# Swapping side chains on a minibinder for a Bacteroidota EGF-like domain-containing protein

The target, from an EGF-like domain-containing protein of a Bacteroidota bacterium: MGLLLFTACKKDPCKNVSCQNGGTCNDGNCTCRLPWEGSRCEVDGRDKFVGAWSGTQNCGGSVDNVRFIITKSSVEATVILIEGEIRGELTSSTTFNVPNQQIVIQGTAYTISGNGVLNGNVLTLNLNISYGGQGGTCAYTLTRL

The starting minibinder, 63 residues long: QKKFKKEEKKKMKKLMKKMKKLMKKEEKLSKKSGNKGGIKDLENQMIILMLMIYLAMKRLQRQ

Modelled complex:
Amino acid sequence: MGLLLFTACKKDPCKNVSCQNGGTCNDGNCTCRLPWEGSRCEVDGRDKFVGAWSGTQNCGGSVDNVRFIITKSSVEATVILIEGEIRGELTSSTTFNVPNQQIVIQGTAYTISGNGVLNGNVLTLNLNISYGGQGGTCAYTLTRL
Amino acid sequence: QKKFKKEEKKKMKKLMKKMKKLMKKEEKLSKKSGNKGGIKDLENQMIILMLMIYLAMKRLQRQ
């Protein structure tokens, strides 16, 4: 057993790493852009939000049972749609913002805003509605159906 | 999902009835001088109720 030449293996730690969907390899690990997740950025992170949700709606102390359907935007990769209408924009793997947007009800434009936080199997959604400087908030605590 | 839509229709009717009650209550308060805080609170409740009505309508229209 002679001396083996221990050639330090100078292989790039990213040489055999294929990060999908515009992900970047850093020291053998993929860094993903929203909404992408997974070890190779191969998972659409919106999938955690997509589907049917049920739970409670608390609007100013009035509590009711509700059900929501959340879908993915076909146009914007970081956008989910609450009831096909209200846009949520992902801000992390488990959070989204509901940016100021307008809904029209019987010819009157109302401003909607809010946020969502997924913690385990529980989605906490807050929606604010305003018109003319007045309005309020509905809070939702939801579990996946 | 005929059961879900039937339940949503019942919820919509309750929401519309609640809106009508709030409008009547606001009308009565507007006839009493000096109660601007009560009217503002009722208007906030009606705006919140519009959000609930909007979402219920979208659930009923969903295909």
């Amino acid at each position: 057993m002679g001396l083996l030449l221990f050639t330090a293996c100078k292989k790039d730690p990213c040489k055999n790493v294929s990060c999908q969907n515009g992900g970047t390899c850093n020291d053998g690990n993929c860094t993903c852009r929203l909404p992408w997740e997974g070890s190779r950025c191969e998972v659409d992170g919106r999938d955690k939000f997509v589907g049917a949700w049920s739970g409670t709606q608390n609007c100013g102390g009035s509590v009711d049972n509700v059900r929501f359907i959340i879908t993915k935007s076909s146009v914007e990769a970081t956008v989910i749609l609450i009831e096909g209408e209200i846009r949520g924009e992902l801000t992390s793997s488990t959070t989204f913002n509901v940016p100021n947007q307008q809904i029209v009800i019987q010819g009157t434009a109302y401003t909607i805003s809010g946020n969502g936080v997924l913690n385990g199997n529980v989605l906490t959604l807050n929606l604010n509605i305003s018109y003319g400087g007045q309005g309020g908030t509905c809070a939702y605590t939801l579990t996946r159906l | 999902q005929k059961k879900f839509k039937k339940e949503e229709k019942k919820k919509m009717k309750k929401l519309m009835k609640k809106m009508k009650k709030l409008m009547k209550k606001e009308e009565k308060l507007s006839k009493k001088s000096g109660n601007k805080g009560g009217i503002k609170d009722l208007e906030n409740q009606m705006i919140i109720l519009m959000l609930m009505i909007y979402l219920a309508m979208k659930r009923l229209q969903r295909q």

The site lies mostly on the target's strands, where hydrophobic residues such as F68, I86, I105 and I129 sit alongside the acidic E83 and E85. The binder rests its second helix across this surface, with a little help from its first.

All structures and binding effects here come from computation, not experiment. Each mutant makes two swaps in the parent sequence, meaning the best binder so far.

## Y54F + L55F

Which way does binding move with Y54F + L55F?

Prediction: Upward. Binding improves, and this mutant becomes the parent sequence.

On the second helix, binder L55 reaches only target F68, while the larger F55 also meets target I82, E83, I86, L127 and Y140. Binder F54 keeps the tyrosine's hydrophobic partners and adds target E85. Fuller packing may explain the gain, though neither swap can take sole credit.

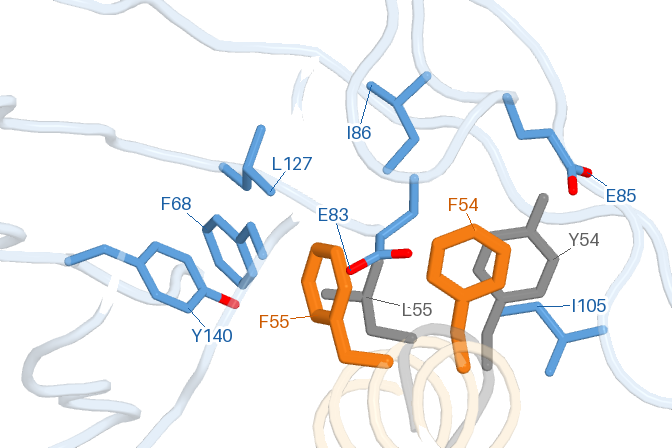
L55F and Y54F near target F68, E85, I86 and Y140, with old side chains gray, new ones orange and target residues blue. In every panel, a dashed line is a polar contact in that particular model; the description keeps to bonds found in a majority of the models.

## F55Y + M57E

Does F55Y + M57E gain or lose affinity relative to the parent sequence?

Prediction: It loses a great deal of modelled affinity.

Binder Y55 hydrogen-bonds to target Y140 but gives up target I82, E83, I86 and L127. Binder E57 gains a hydrogen bond to target Q106. A hydroxyl may fit poorly in this largely hydrophobic pocket, although the new charge could also contribute.

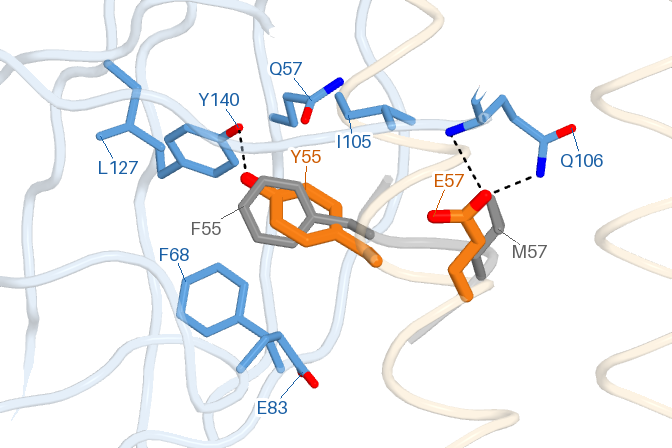
F55Y and M57E with target F68, Q106 and Y140.

## I48V + F55L

How does I48V + F55L alter the interaction?

Prediction: It leaves the interaction essentially unaltered, so the parent sequence stays.

Binder V48 still lies against target C59 and G136, while L55 retreats to target F68 alone. The contacts do not explain why losing so much packing is tolerated, which cautions against crediting the earlier gain to F55 alone.

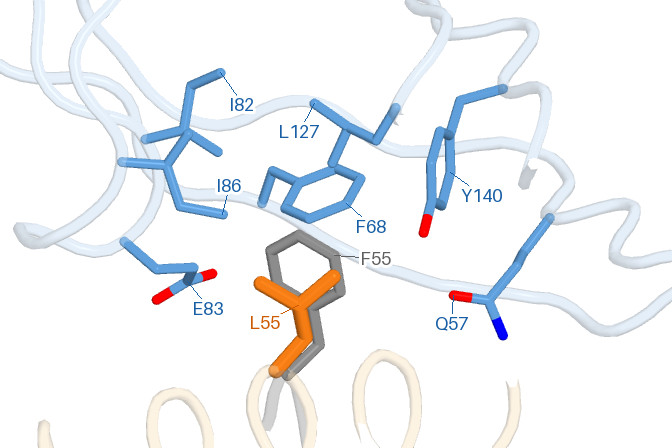
F55L with target F68, I82, L127 and Y140.

## E27A + K58L

Is E27A + K58L a stronger binder, a weaker binder or unchanged?

Prediction: A much weaker binder.

Binder position 27, on the first helix, has no lasting contact either way. Binder L58 still touches target E85, but loses the lysine's salt bridge to it and the contact with target E83. Removing a positive charge beside these acids is the likelier cause.

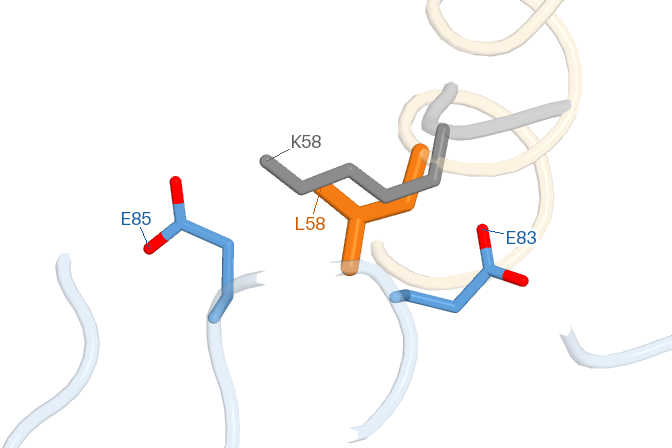
K58L beside target E83 and E85.

## I47V + L51T

Is I47V + L51T deleterious to binding?

Prediction: Yes, severely so.

Both smaller side chains keep their partners, including target Y110 and Y131 for binder V47, and target I129 and C138 for binder T51. Binder E43 loses its hydrogen bond to target Q134. Threonine also brings a hydroxyl into hydrophobic surroundings, where shedding water may be costly.

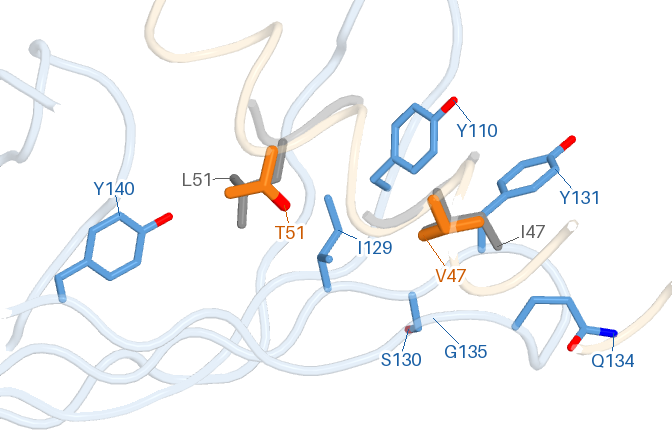
I47V and L51T with target Y110, I129 and Y131.

## F54Q + F55M

In which direction does F54Q + F55M take binding?

Prediction: Downward. Binding deteriorates.

Binder Q54 trades packing against target I86, I103 and I105 for hydrogen bonds to target T108 and Y110. Binder M55 loses most of the ring's contacts, and the binder shifts on the target. The new polar bonds apparently cannot replace the aromatic pair.

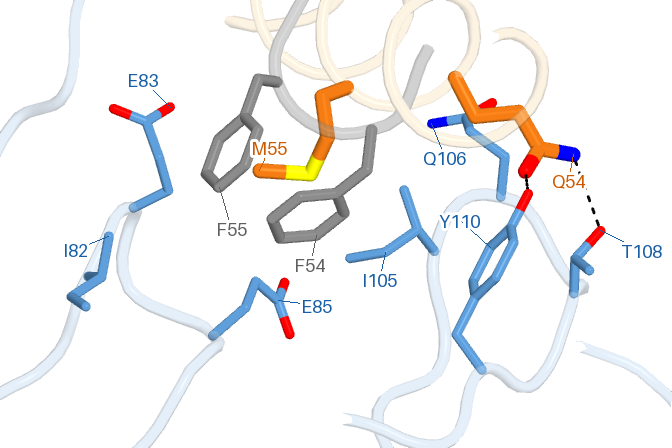
F55M and F54Q with target E83, I105, T108 and Y110.

## M50L + L51F

Is affinity gained or lost with M50L + L51F?

Prediction: Computed affinity falls sharply.

Binder F51 keeps target I129 and C138 and adds target I86, I103, I112 and L127. Meanwhile, binder L50 loses target Q106, and binder I47 and F54 both shed contacts. The ring may win its extra packing by crowding its neighbors.

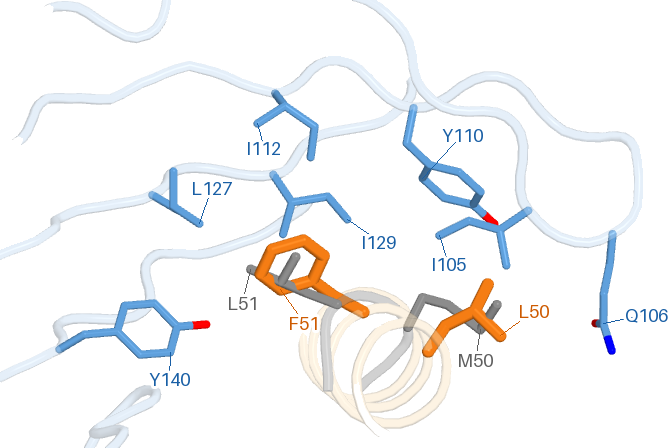
L51F and M50L with target Q106, I112, L127 and I129.

## K40I + L51A

What does K40I + L51A do to the interaction?

Prediction: The interaction is greatly diminished.

Binder I40 only grazes target Q134, where the lysine rested. Binder A51 keeps target I129 but loses target C138, and binder F55 loses target Y140. Alanine plausibly leaves a hollow that leucine fills.

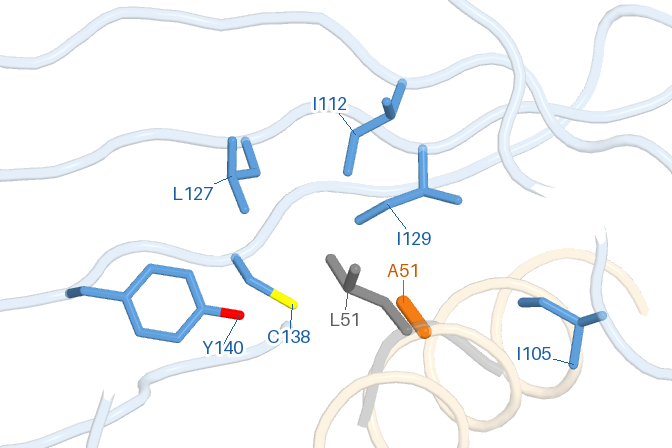
L51A with target I129, C138 and Y140.

## M52R + R59N

Where does M52R + R59N belong: stronger, weaker or no change?

Prediction: A stronger binder, and the new parent sequence.

Binder M52 touches only target C59. Arginine keeps that contact and adds packing against target Q57, a hydrogen bond to target S62 and a salt bridge with target D64. Binder N59 hydrogen-bonds to the backbone of target R67, which the old arginine only brushes. Both swaps seem suited to this polar stretch, and either could drive the gain.

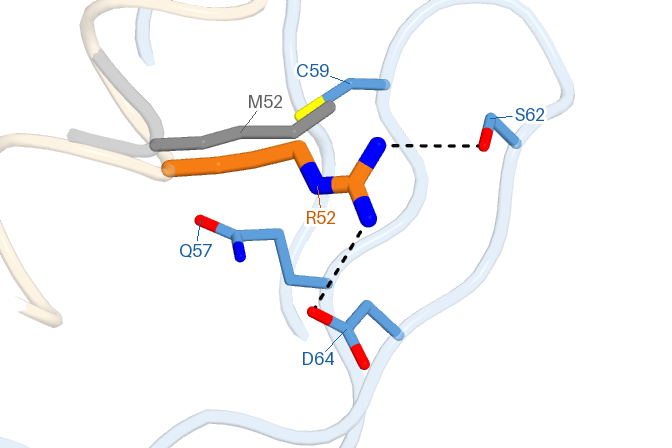
M52R with target Q57, C59, S62 and D64.

## K40A + N44D

Does K40A + N44D harm binding?

Prediction: No, it is about neutral, and the parent sequence stays.

Binder A40 largely lets go of target Q134, while binder D44 preserves the asparagine's hydrogen bond to the backbone of target G135. The lysine's contact appears dispensable.

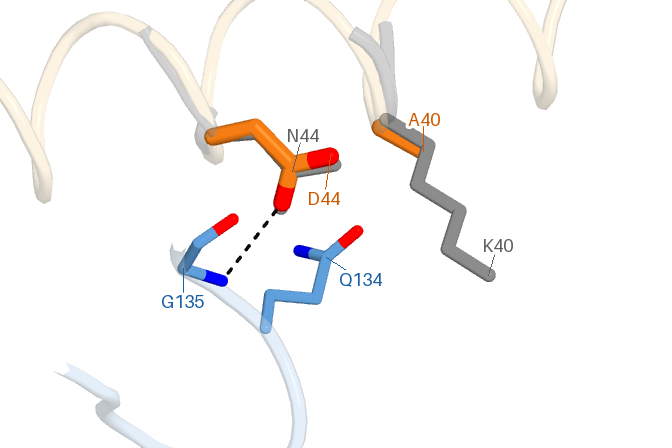
N44D and K40A beside target Q134 and G135.

## L51I + I53R

Does binding move up or down with L51I + I53R?

Prediction: Down. Binding worsens.

In this parent sequence, binder L51 reaches target I112, L127, I129 and C138; isoleucine keeps only I129 and C138. Binder R53 gains a hydrogen bond to target Q106. Isoleucine's branching near the backbone may fit the pocket poorly, though the arginine could share the blame.

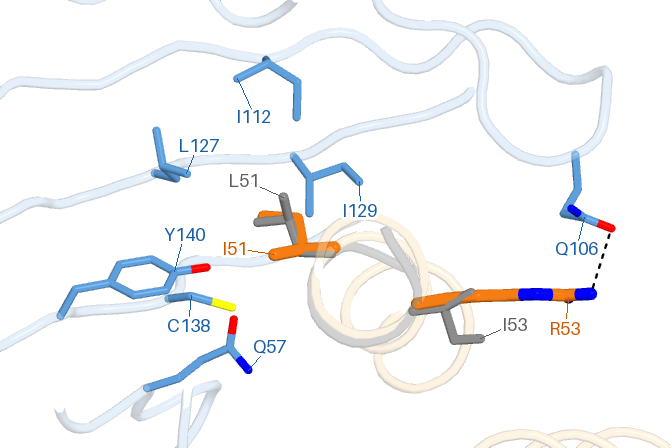
L51I and I53R with target Q106, I112 and L127.

## E43Q + R52K

Does E43Q + R52K gain or lose affinity?

Prediction: Neither. Expected affinity is about the same.

Binder Q43 retains the hydrogen bond to target Q134. Binder K52, like arginine, bonds to target S62 and pairs with target D64, suggesting that either long, positive side chain serves.

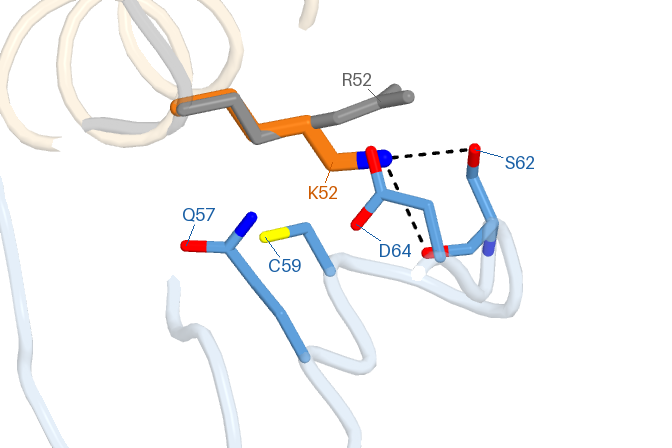
R52K with target S62 and D64.

## K40R + R52K

How does the interaction respond to K40R + R52K?

Prediction: It is practically unaltered.

Binder R40 takes over the contact with target Q134, and binder K52 again engages target S62 and D64. Both swaps conserve charge, which probably explains the tie.

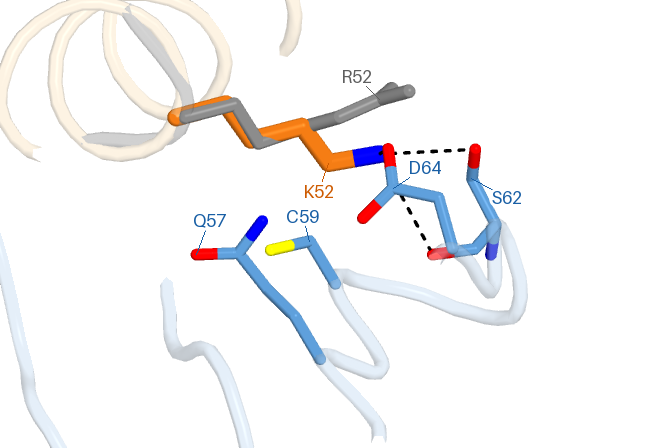
R52K among target Q57, C59, S62 and D64.

## K40A + F54Y

Does K40A + F54Y count as stronger, weaker or no change?

Prediction: No appreciable change.

Binder Y54 keeps its ring against target I86, I103 and I105 and adds a hydrogen bond to target E85. Binder A40 loosens its contact with target Q134, and binder R52 loses its bond to target S62. These changes may offset one another.

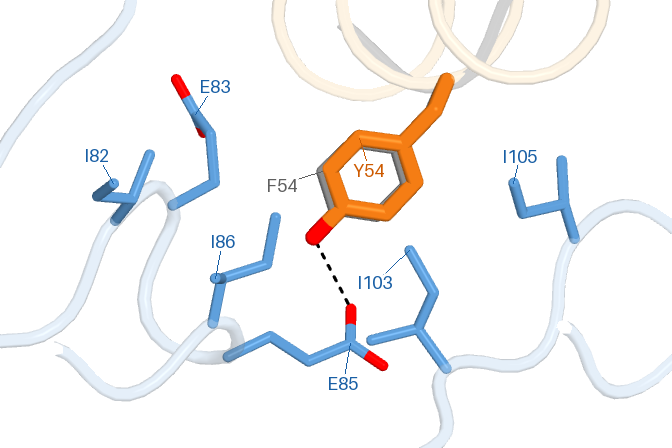
F54Y with target E85, I86, I103 and I105.

## I47M + R52W

Is I47M + R52W detrimental to binding?

Prediction: Yes, it is detrimental.

Binder M47 keeps all the isoleucine's partners. Binder W52 lies against target Q57, C59 and D64, but lacks the salt bridge and the bond to target S62. Binder E43 also loses its bond to target Q134. The missing polar interactions are a plausible cause.

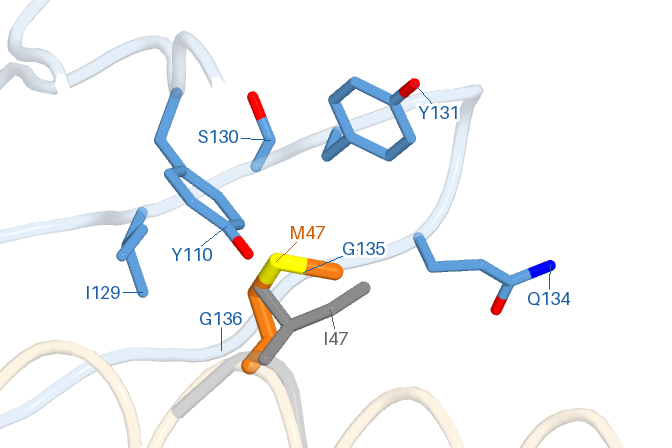
I47M with target Y110, I129, Y131 and Q134.

## E8L + F54Y

Which way, if any, does E8L + F54Y shift binding?

Prediction: There is no clear shift.

Binder position 8, on the first helix, makes no persistent contact before or after. Binder Y54 again bonds to target E85, while binder K18 replaces R52 in bonding to target S62. Either aromatic ring seems acceptable at position 54.

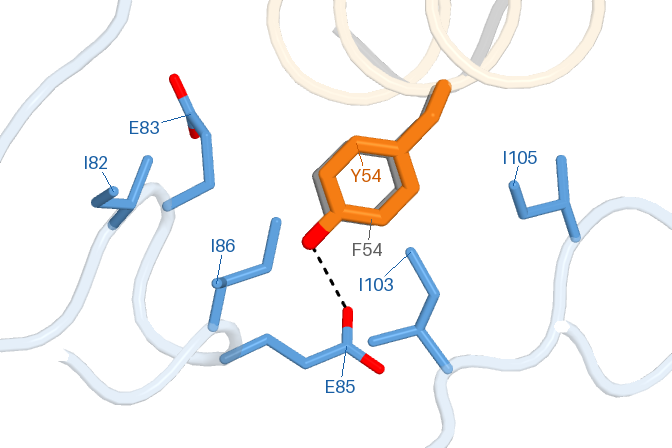
F54Y near target E83, E85 and I86.

## I53R + N59V

Does I53R + N59V lose or gain affinity against the parent sequence?

Prediction: It loses modelled affinity.

Binder V59 has no polar side chain to maintain the bond to the backbone of target R67. Binder R53 again bonds to target Q106. The lost backbone bond may matter, but I53R has now appeared in two losing mutants, so the cause stays open.

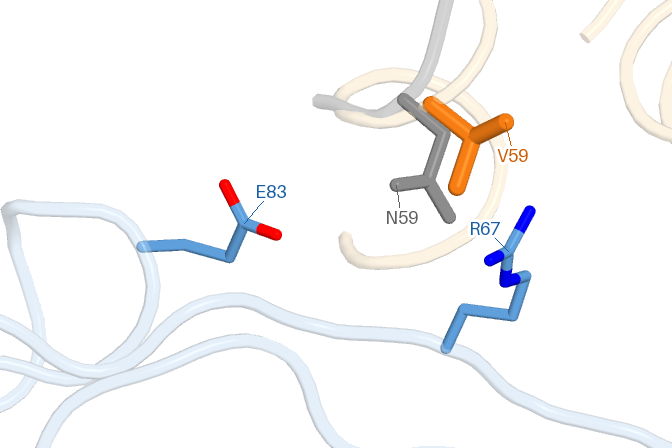
N59V with target R67 and E83.

## I47A + I48L

What effect does I47A + I48L have on the interaction?

Prediction: It leaves the interaction much as it was.

Binder A47 gives up most of its packing around target Y110, I129 and Q134, while binder L48 exchanges target G135 for T137. The contacts do not explain the tie: leucine may compensate, or position 47 may matter less than its broad footprint suggests.

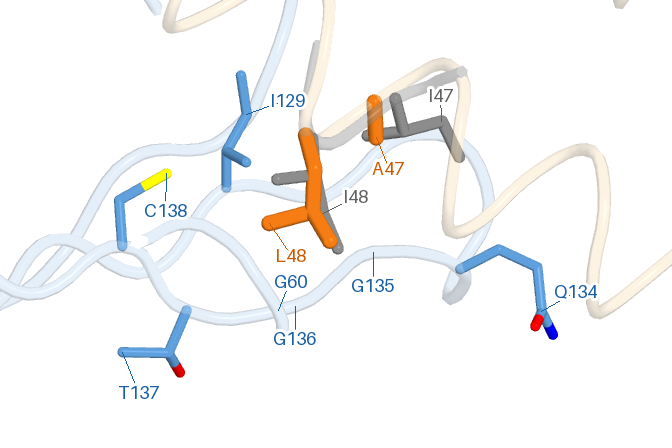
I48L and I47A with target I129, G135, G136 and T137.

## The final design

The best design carries Y54F + L55F + M52R + R59N. It is predicted to bind better than the starting sequence, and its interface is modelled with confidence.

Its sequence: QKKFKKEEKKKMKKLMKKMKKLMKKEEKLSKKSGNKGGIKDLENQMIILMLRIFFAMKNLQRQ

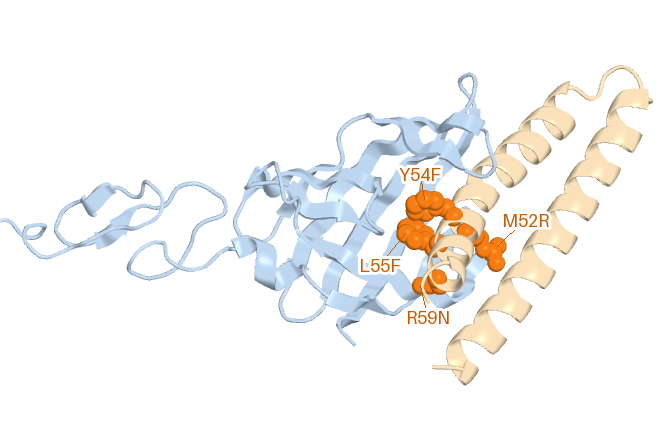
The final complex, with the target pale blue, the binder pale orange and side chains changed from the start as orange spheres.

## What this target wants from a binder

The predictions favor a helix with a well-fitted hydrophobic center and polar partners around it. Because the swaps come in pairs, preferences at single positions are inferences.

At the center, they favor leucine at binder position 51, facing target I129 and C138; every mutant that replaces it fares worse. Binder position 54 suits phenylalanine or tyrosine against target I86, I103 and I105. Binder F55 fills the space by target F68 and Y140, though leucine is tolerated alongside I48V.

Around that center, they favor arginine or lysine at binder position 52 for target D64, lysine at 58 for target E85, and probably asparagine at 59 for the backbone of target R67. Binder positions 40, 43, 44, 47 and 48 tolerate some variation.

The predictions argue against reshaping binder L51, removing the charge at 52 or 58, replacing both aromatic rings, or combining F55Y with M57E. Extra contacts alone are a poor guide: every mutant that adds a hydrogen bond to target Q106 is predicted to bind less well.